# Substitutions in a minibinder against XkdN

The target was the protein XkdN, possibly represented here by a single domain, and the binder was a helical miniprotein of 64 residues.

Target sequence: MTTKLNETQILDKLFNASESVPERTVSIKRIGLSFTIKGLKAGTIEKLQKRYTHKQRVRGEETEELDRPAFNRALIVDATKAIGGDEKVKWDNGALKDKFKASSGQEVLKRVLLAGEISQLADQVMDLSGFYDYAEEDNEAKNSSEDKE

Starting binder: MLEALERVAYESPDLRELYERFSRQYRASRGGKSVSDEVFVRNFLRYLKYMLSPSEYKEVLRRL

Predicted structure:
Amino acid sequence: MTTKLNETQILDKLFNASESVPERTVSIKRIGLSFTIKGLKAGTIEKLQKRYTHKQRVRGEETEELDRPAFNRALIVDATKAIGGDEKVKWDNGALKDKFKASSGQEVLKRVLLAGEISQLADQVMDLSGFYDYAEEDNEAKNSSEDKE
Amino acid sequence: MLEALERVAYESPDLRELYERFSRQYRASRGGKSVSDEVFVRNFLRYLKYMLSPSEYKEVLRRL
Repeated sequence: MTTKLNETQILDKLFNASESVPERTVSIKRIGLSFTIKGLKAGTIEKLQKRYTHKQRVRGEETEELDRPAFNRALIVDATKAIGGDEKVKWDNGALKDKFKASSGQEVLKRVLLAGEISQLADQVMDLSGFYDYAEEDNEAKNSSEDKE
Repeated sequence: MLEALERVAYESPDLRELYERFSRQYRASRGGKSVSDEVFVRNFLRYLKYMLSPSEYKEVLRRL
């Protein structure tokens, strides 16, 4: 037996979903800071994919290739809500850009993080964005409160 | 279909890395539950659609 929702209830759930993406905080022990990241919606990811896809010639043929390193860094920049718990501190923070003589948050991130840390953070963003979830069946507890990875 | 996808993924270091990373993360998110090969392939191809350019994605599909 299923409970039937009315139109208002359905619209409210959709509005809430659009305003409330998953979040998590990831600690990087080497740095001693935590990073609060959120999931990204499809439109955001598609925009980034388009931005970092470039034409190039291979054996005289024009192809389009995604600059995946830049794309991954852009995902992290867009997804980062706070560094060290402060929402005023993000990868494009003006003082950070000045300190690192960087023109963008991606450049700051690239100069601060190890390659493996960038890869791990990008994976966490993708997980929050639903790419590793599987919804063939009803809802299952995906919380790792029982120490699941 | 999974065997063909694995073969194609292992022909390129970039695709191999994406396949291995997706496979590892997907298993972790499932908590050890099994899924059909069809479901796995569908989700991995969805992942690849965002992680490759349209041209790169078409080439993967062509090689399957």

The site combined nonpolar and aromatic target residues, including F71, M126, F131, Y132 and Y134, with polar ones such as Q49, E64, R68 and D123. All structures and binding outcomes below were computed predictions, not measurements. Each round began from the best design so far, called the parent.

## Round 1: R30→V/S53→H

Binder R30 rested on target Y134, while binder S53 touched target T53, E64 and E65 and hydrogen-bonded to the E64 backbone. Against the parent, the variant lost heavily on predicted affinity. No reliable bound structure emerged. Histidine may have crowded its loop, but either substitution could have been responsible.

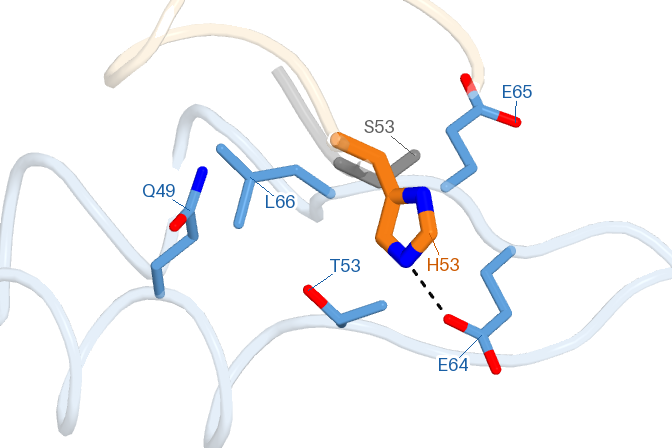
Binder S53→H near target T53, E64 and E65, with the old side chain gray, the new one orange and target residues blue. These views use one predicted model apiece and draw its polar contacts as dashes; the text goes by what most predictions agree on, which may be fewer bonds.

## Round 2: Q25→F/K33→Y

Binder Q25, in helix 2, lay against target D123 and Y132; binder loop residue K33 had no lasting partner. Swapping in the pair was predicted to leave a weaker binder. The phenylalanine kept the same neighbors, and the tyrosine grazed target S144. A nonpolar ring may have been a poor companion for the aspartate.

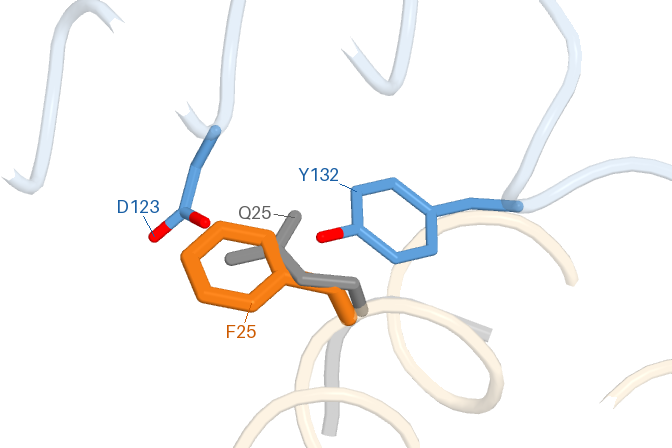
Binder Q25→F beside target D123 and Y132.

## Round 3: F22→L/Q25→Y

Both helix 2 residues contacted target Y132, and the glutamine also met target D123. Modeling suggested that the substitutions greatly loosened binding relative to the parent. The binder could not be placed with confidence, perhaps because it lost an aromatic contact, gained bulk nearby, or both.

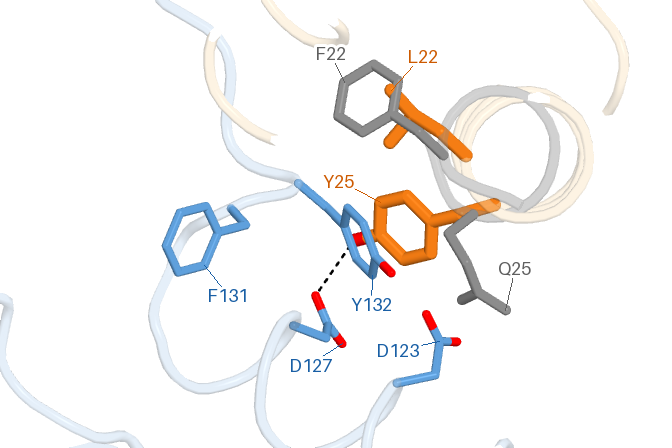
Binder F22→L/Q25→Y with target D123, D127, F131 and Y132.

## Round 4: R21→Y/S55→R

Binder R21, in helix 2, formed a salt bridge with target D123, and binder S55, in helix 4, brushed target E64. The variant fell far behind the parent on predicted affinity. Its placement was too uncertain to read contacts, though removing the charge pair was a plausible cost.

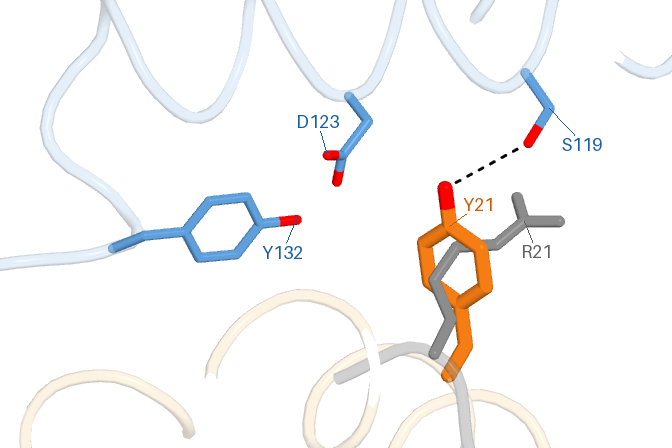
Binder R21→Y near target S119, D123 and Y132.

## Round 5: Q25→W/L52→Q

Binder Q25 touched target D123 and Y132, and binder loop residue L52 hydrogen-bonded through its backbone to target Q49. The swap was expected to leave a much weaker binder, and it gave no dependable complex. Tryptophan's bulk or the leucine's lost hydrophobicity might have been to blame.

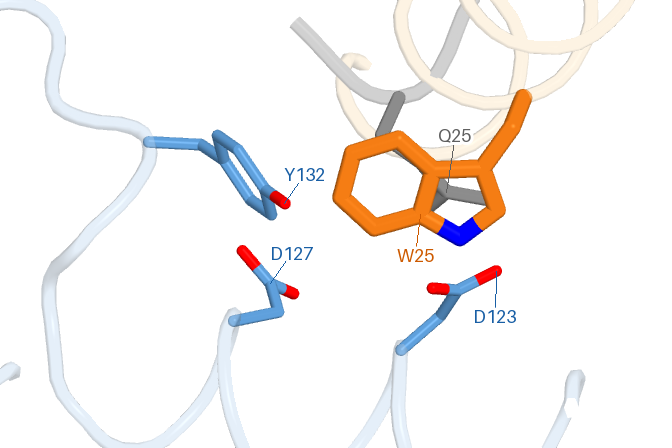
Binder Q25→W with target D123, D127 and Y132.

## Round 6: R30→N/R46→N

Binder R30, in helix 2, leaned on target Y134, while binder R46, in helix 3, scarcely reached target F131. The modeled complex suggested tighter binding, and the variant became the parent.

Binder N30 kept the ring contact and hydrogen-bonded to the target backbone at Y132 and Y134; binder N46 remained marginal. Binder S29 lost its bond to target Y132, and binder E56 no longer sat against the like-charged target E65. The short amide's bonds and reduced repulsion could both have helped, although neither substitution was tested alone.

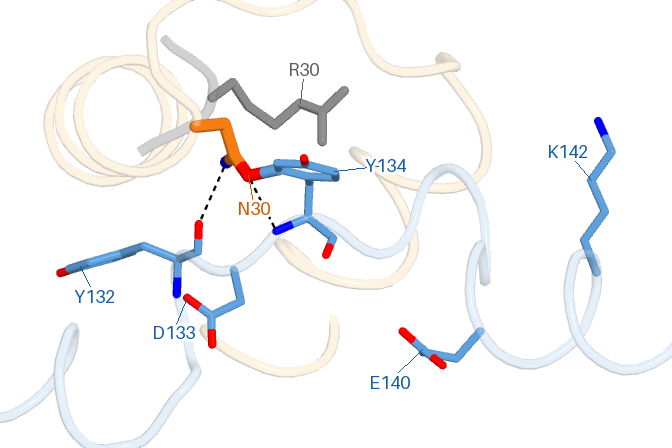
Binder R30→N alongside target Y132, D133 and Y134.

## Round 7: L52→V/S53→A

The backbone of binder L52 bonded to target Q49. Binder S53 bonded to the target E64 backbone and touched target E64 and E65. Against the parent, the variant won on predicted affinity and was carried forward.

The valine preserved the backbone bond, and the alanine kept the packing without serine's bond. Binder P54 now met target Q49 and binder S55 bonded to target E64, while binder Y50 lost its bond to target E46. Smaller side chains probably let the loop and adjoining helix settle more favorably.

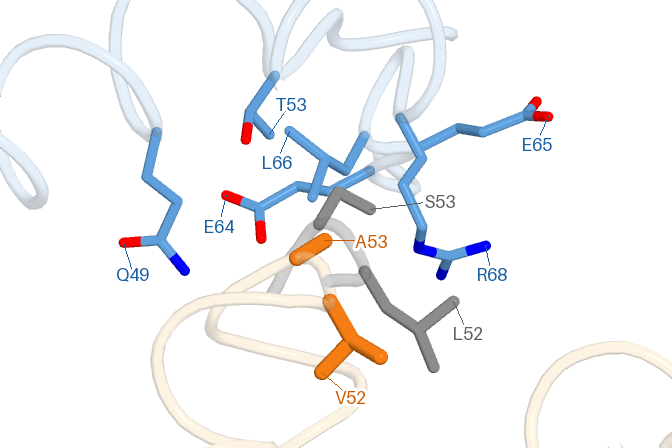
Binder L52→V/S53→A near target Q49, E64 and E65.

## Round 8: Q25→N/Y26→F

In helix 2, binder Q25 contacted target D123 and Y132, and binder Y26 contacted target Y132. Swapping in both was predicted to give a stronger binder, which became the parent.

The asparagine hydrogen-bonded to target D123 and Y132. The phenylalanine lay against target Y132 and Y134, and binder V39 also reached the latter. The shorter amide may have offered better bonding geometry, while removing the hydroxyl may have eased aromatic packing.

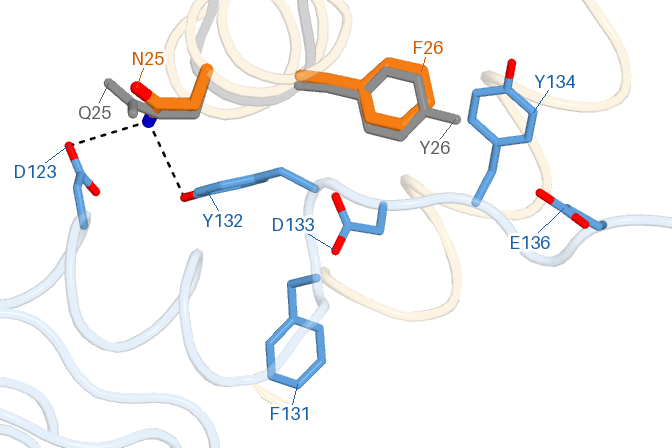
Binder Q25→N/Y26→F with target D123, Y132 and Y134.

## Round 9: S36→H/V39→I/N43→K

Binder loop residue S36 had no stable contact, while binder V39 and N43, in helix 3, touched target Y134. The modeled complex indicated tighter binding, and all three substitutions were kept.

The histidine packed and hydrogen-bonded with target N139, which also bonded to the backbone of binder S34. The isoleucine spanned target Y134, D138 and N139, and the lysine bonded to the target backbone at G130 and D133. This wider footprint apparently outweighed target Y132 losing its bond to binder N25 and its packing with binder S29.

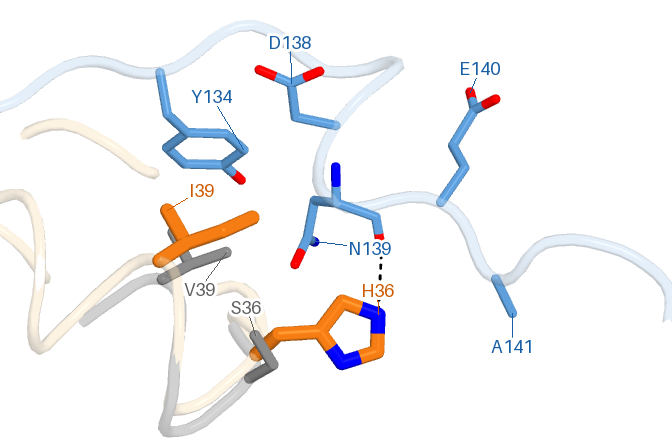
Binder S36→H/V39→I near target Y134, D138 and N139.

## Round 10: L18→F/F22→R

In helix 2, binder L18 rested on target R68 and binder F22 on target Y132. The variant lost to the parent by a wide margin on computed affinity, with no trustworthy pose. As in round 3, losing the phenylalanine was a possible cause, confounded by a second change.

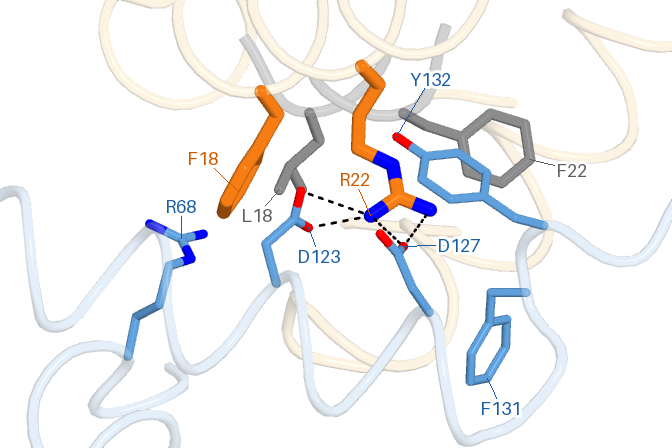
Binder L18→F/F22→R with target R68, F131 and Y132.

## Round 11: R21→Y/N25→W

Target D123 held a salt bridge with binder R21 and a hydrogen bond with binder N25. The aromatic replacements were predicted to leave a far weaker binder. The tyrosine hydrogen-bonded to target D123, while the tryptophan only lay against it and target Y132. Neutral rings seemed unable to replace the original polar pairing.

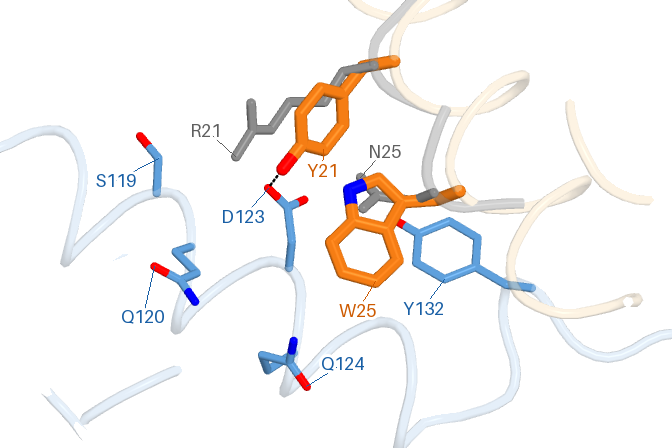
Binder R21→Y/N25→W around target D123 and Y132.

## Round 12: D14→N/K43→H

Binder D14, in helix 2, skimmed target R68, and binder K43 bonded to the target backbone at G130 and D133. The modeled complex suggested looser binding than the parent's.

The asparagine gained a bond to target R68, but the histidine merely touched target Y134, and binder S34 and H36 lost their bonds to target N139. Histidine probably lacked lysine's reach toward the backbone carbonyls.

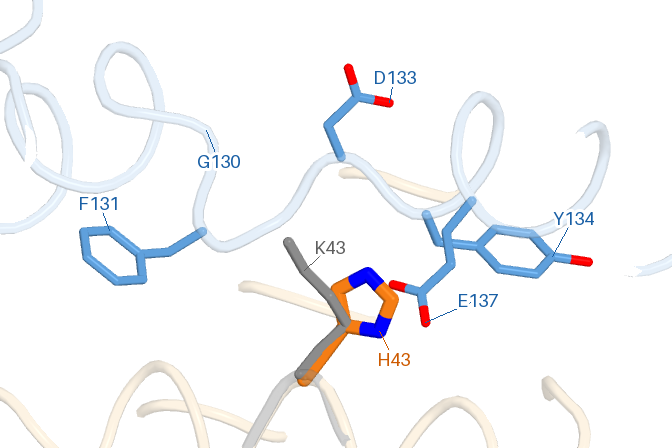
Binder K43→H near target G130, D133 and Y134.

## Round 13: N25→R/K49→I

Binder N25 bonded to target D123, and binder K49, in helix 3, bonded through its backbone to target Q49. Against the parent, the variant lost on predicted affinity.

The isoleucine kept the backbone bond. The arginine formed salt bridges with target D123 and D127 but approached target R24. That repulsion, with lost contacts from binder H36 to target N139 and binder M51 to target F71, may have outweighed the bridges.

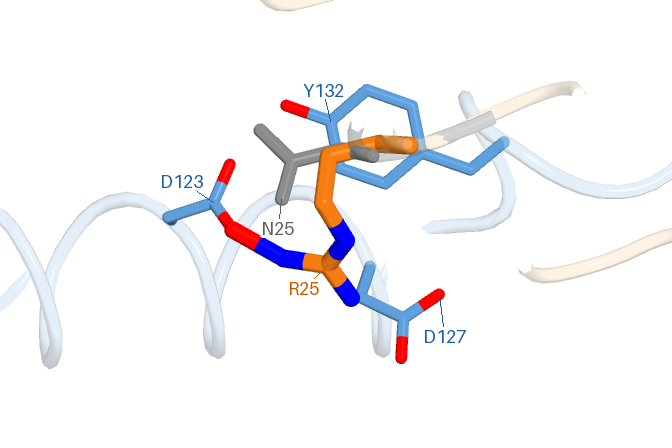
Binder N25→R with target D123, D127 and Y132.

## Round 14: N25→Q/H36→S/N46→R

Binder N25 engaged target D123 and Y132, binder H36 held target N139, and binder N46 grazed target F131. Restoring their starting residues was expected to leave a weaker binder. The glutamine packed without hydrogen-bonding, the serine found no steady partner, and the arginine stayed peripheral. Lost bonds to target D123 and N139 likely contributed.

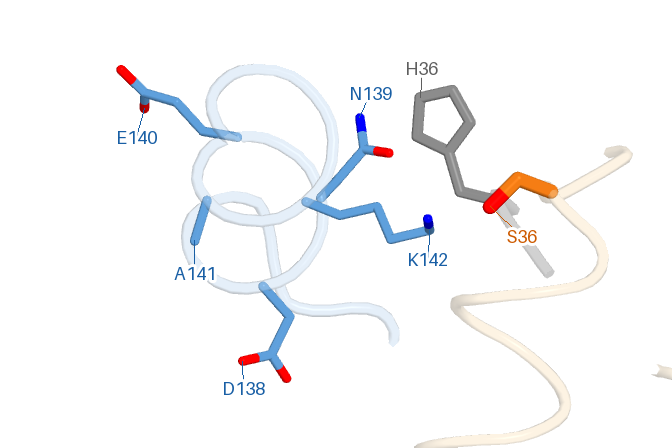
Binder H36→S near target D138, N139 and E140.

## Round 15: N25→M/S29→F

In helix 2, binder N25 and S29 hydrogen-bonded to target D123 and D127, respectively. The modeled complex suggested essentially unchanged binding, and the parent was retained.

Both new side chains lay against target D123 and Y132, and the phenylalanine also covered target Q124 and D127. Added packing may have offset the lost hydrogen bonds, including those to target N139.

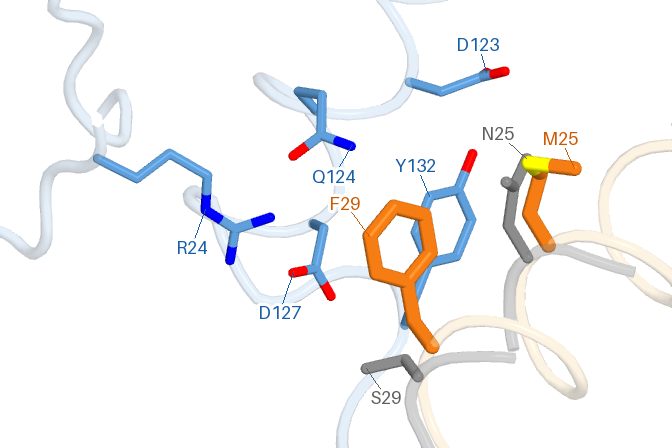
Binder N25→M/S29→F with target D123, Q124, D127 and Y132.

## Round 16: V52→N/A53→M

Binder V52 made the loop's backbone bond to target Q49, and binder A53 sat against target E64 and E65. The variant trailed the parent badly on predicted affinity.

The backbone bond survived and the methionine additionally reached target T53 and L66, but binder M51 lost packing with target R68, as did binder H36 with target N139. Extra bulk may have shifted the binder, though the polar asparagine could also have hurt.

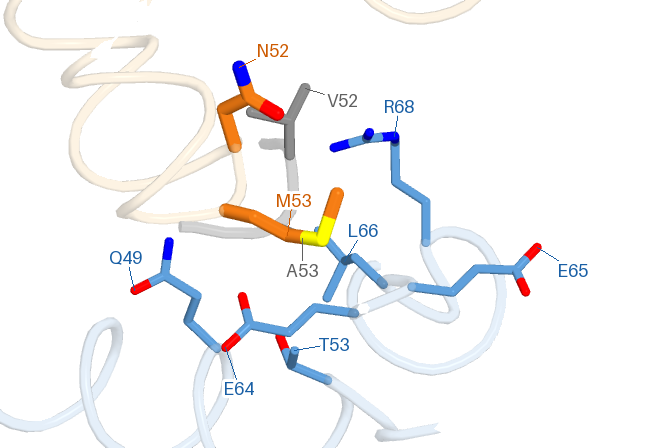
Binder V52→N/A53→M near target Q49, T53, E64, E65 and L66.

## Round 17: N25→R/F26→Y

Binder N25 bonded to target D123, and binder F26 contacted target Y132 and Y134. Swapping in the pair was predicted to leave a weaker binder.

The tyrosine kept both aromatic contacts, and the arginine again bridged target D123 and D127. However, binder R21 lost its own salt bridge, suggesting competition for the same aspartate. Binder S34 and V35 also lost contacts.

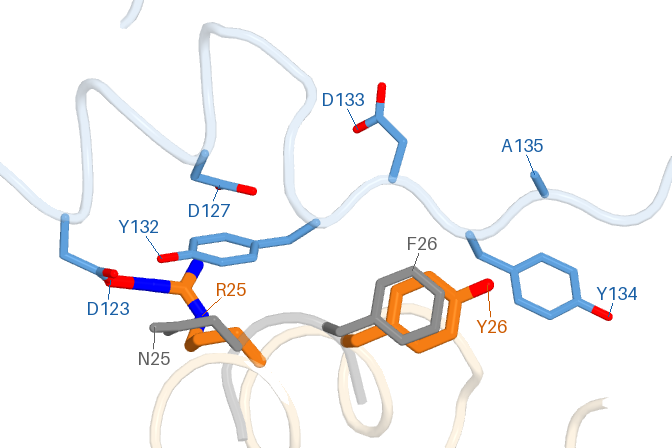
Binder N25→R/F26→Y with target D123, D127, Y132 and Y134.

## What XkdN wants from a binder

The best design came from round 9 and was predicted to bind far better than the start. It carried Q25→N/Y26→F/R30→N/S36→H/V39→I/N43→K/R46→N/L52→V/S53→A.

Final binder: MLEALERVAYESPDLRELYERFSRNFRASNGGKSVHDEIFVRKFLNYLKYMVAPSEYKEVLRRL

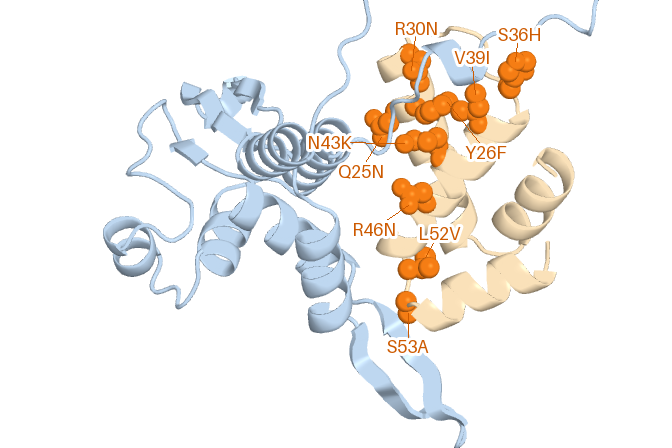
The final complex, with the target pale blue, the binder pale orange and side chains that differ from the start as orange spheres.

The predictions favored an aromatic and hydrophobic center: binder F22 and F26 against the target tyrosines, with the never-varied binder Y47, Y50 and M51 covering target I45, F71, M126 and F131. At target D123, they favored a positive charge at binder 21 and a short amide at 25, although binder M25 with F29 did about as well.

Along target G130 to N139, the preferred binder residues were a small amide at 30, histidine for packing and hydrogen bonding at 36, a branched hydrophobe at 39 and a long, charged donor at 43. Near target Q49 and E64, compact nonpolar residues were favored at binder 52 and 53.

The predictions argued against rings or arginine at binder 25, bulk at 53, polar amides at 52, and replacing binder R21 or F22. Because substitutions always came in groups, these preferences remained inferences. New salt bridges or extra packing often failed to improve predicted binding when established contacts were lost elsewhere.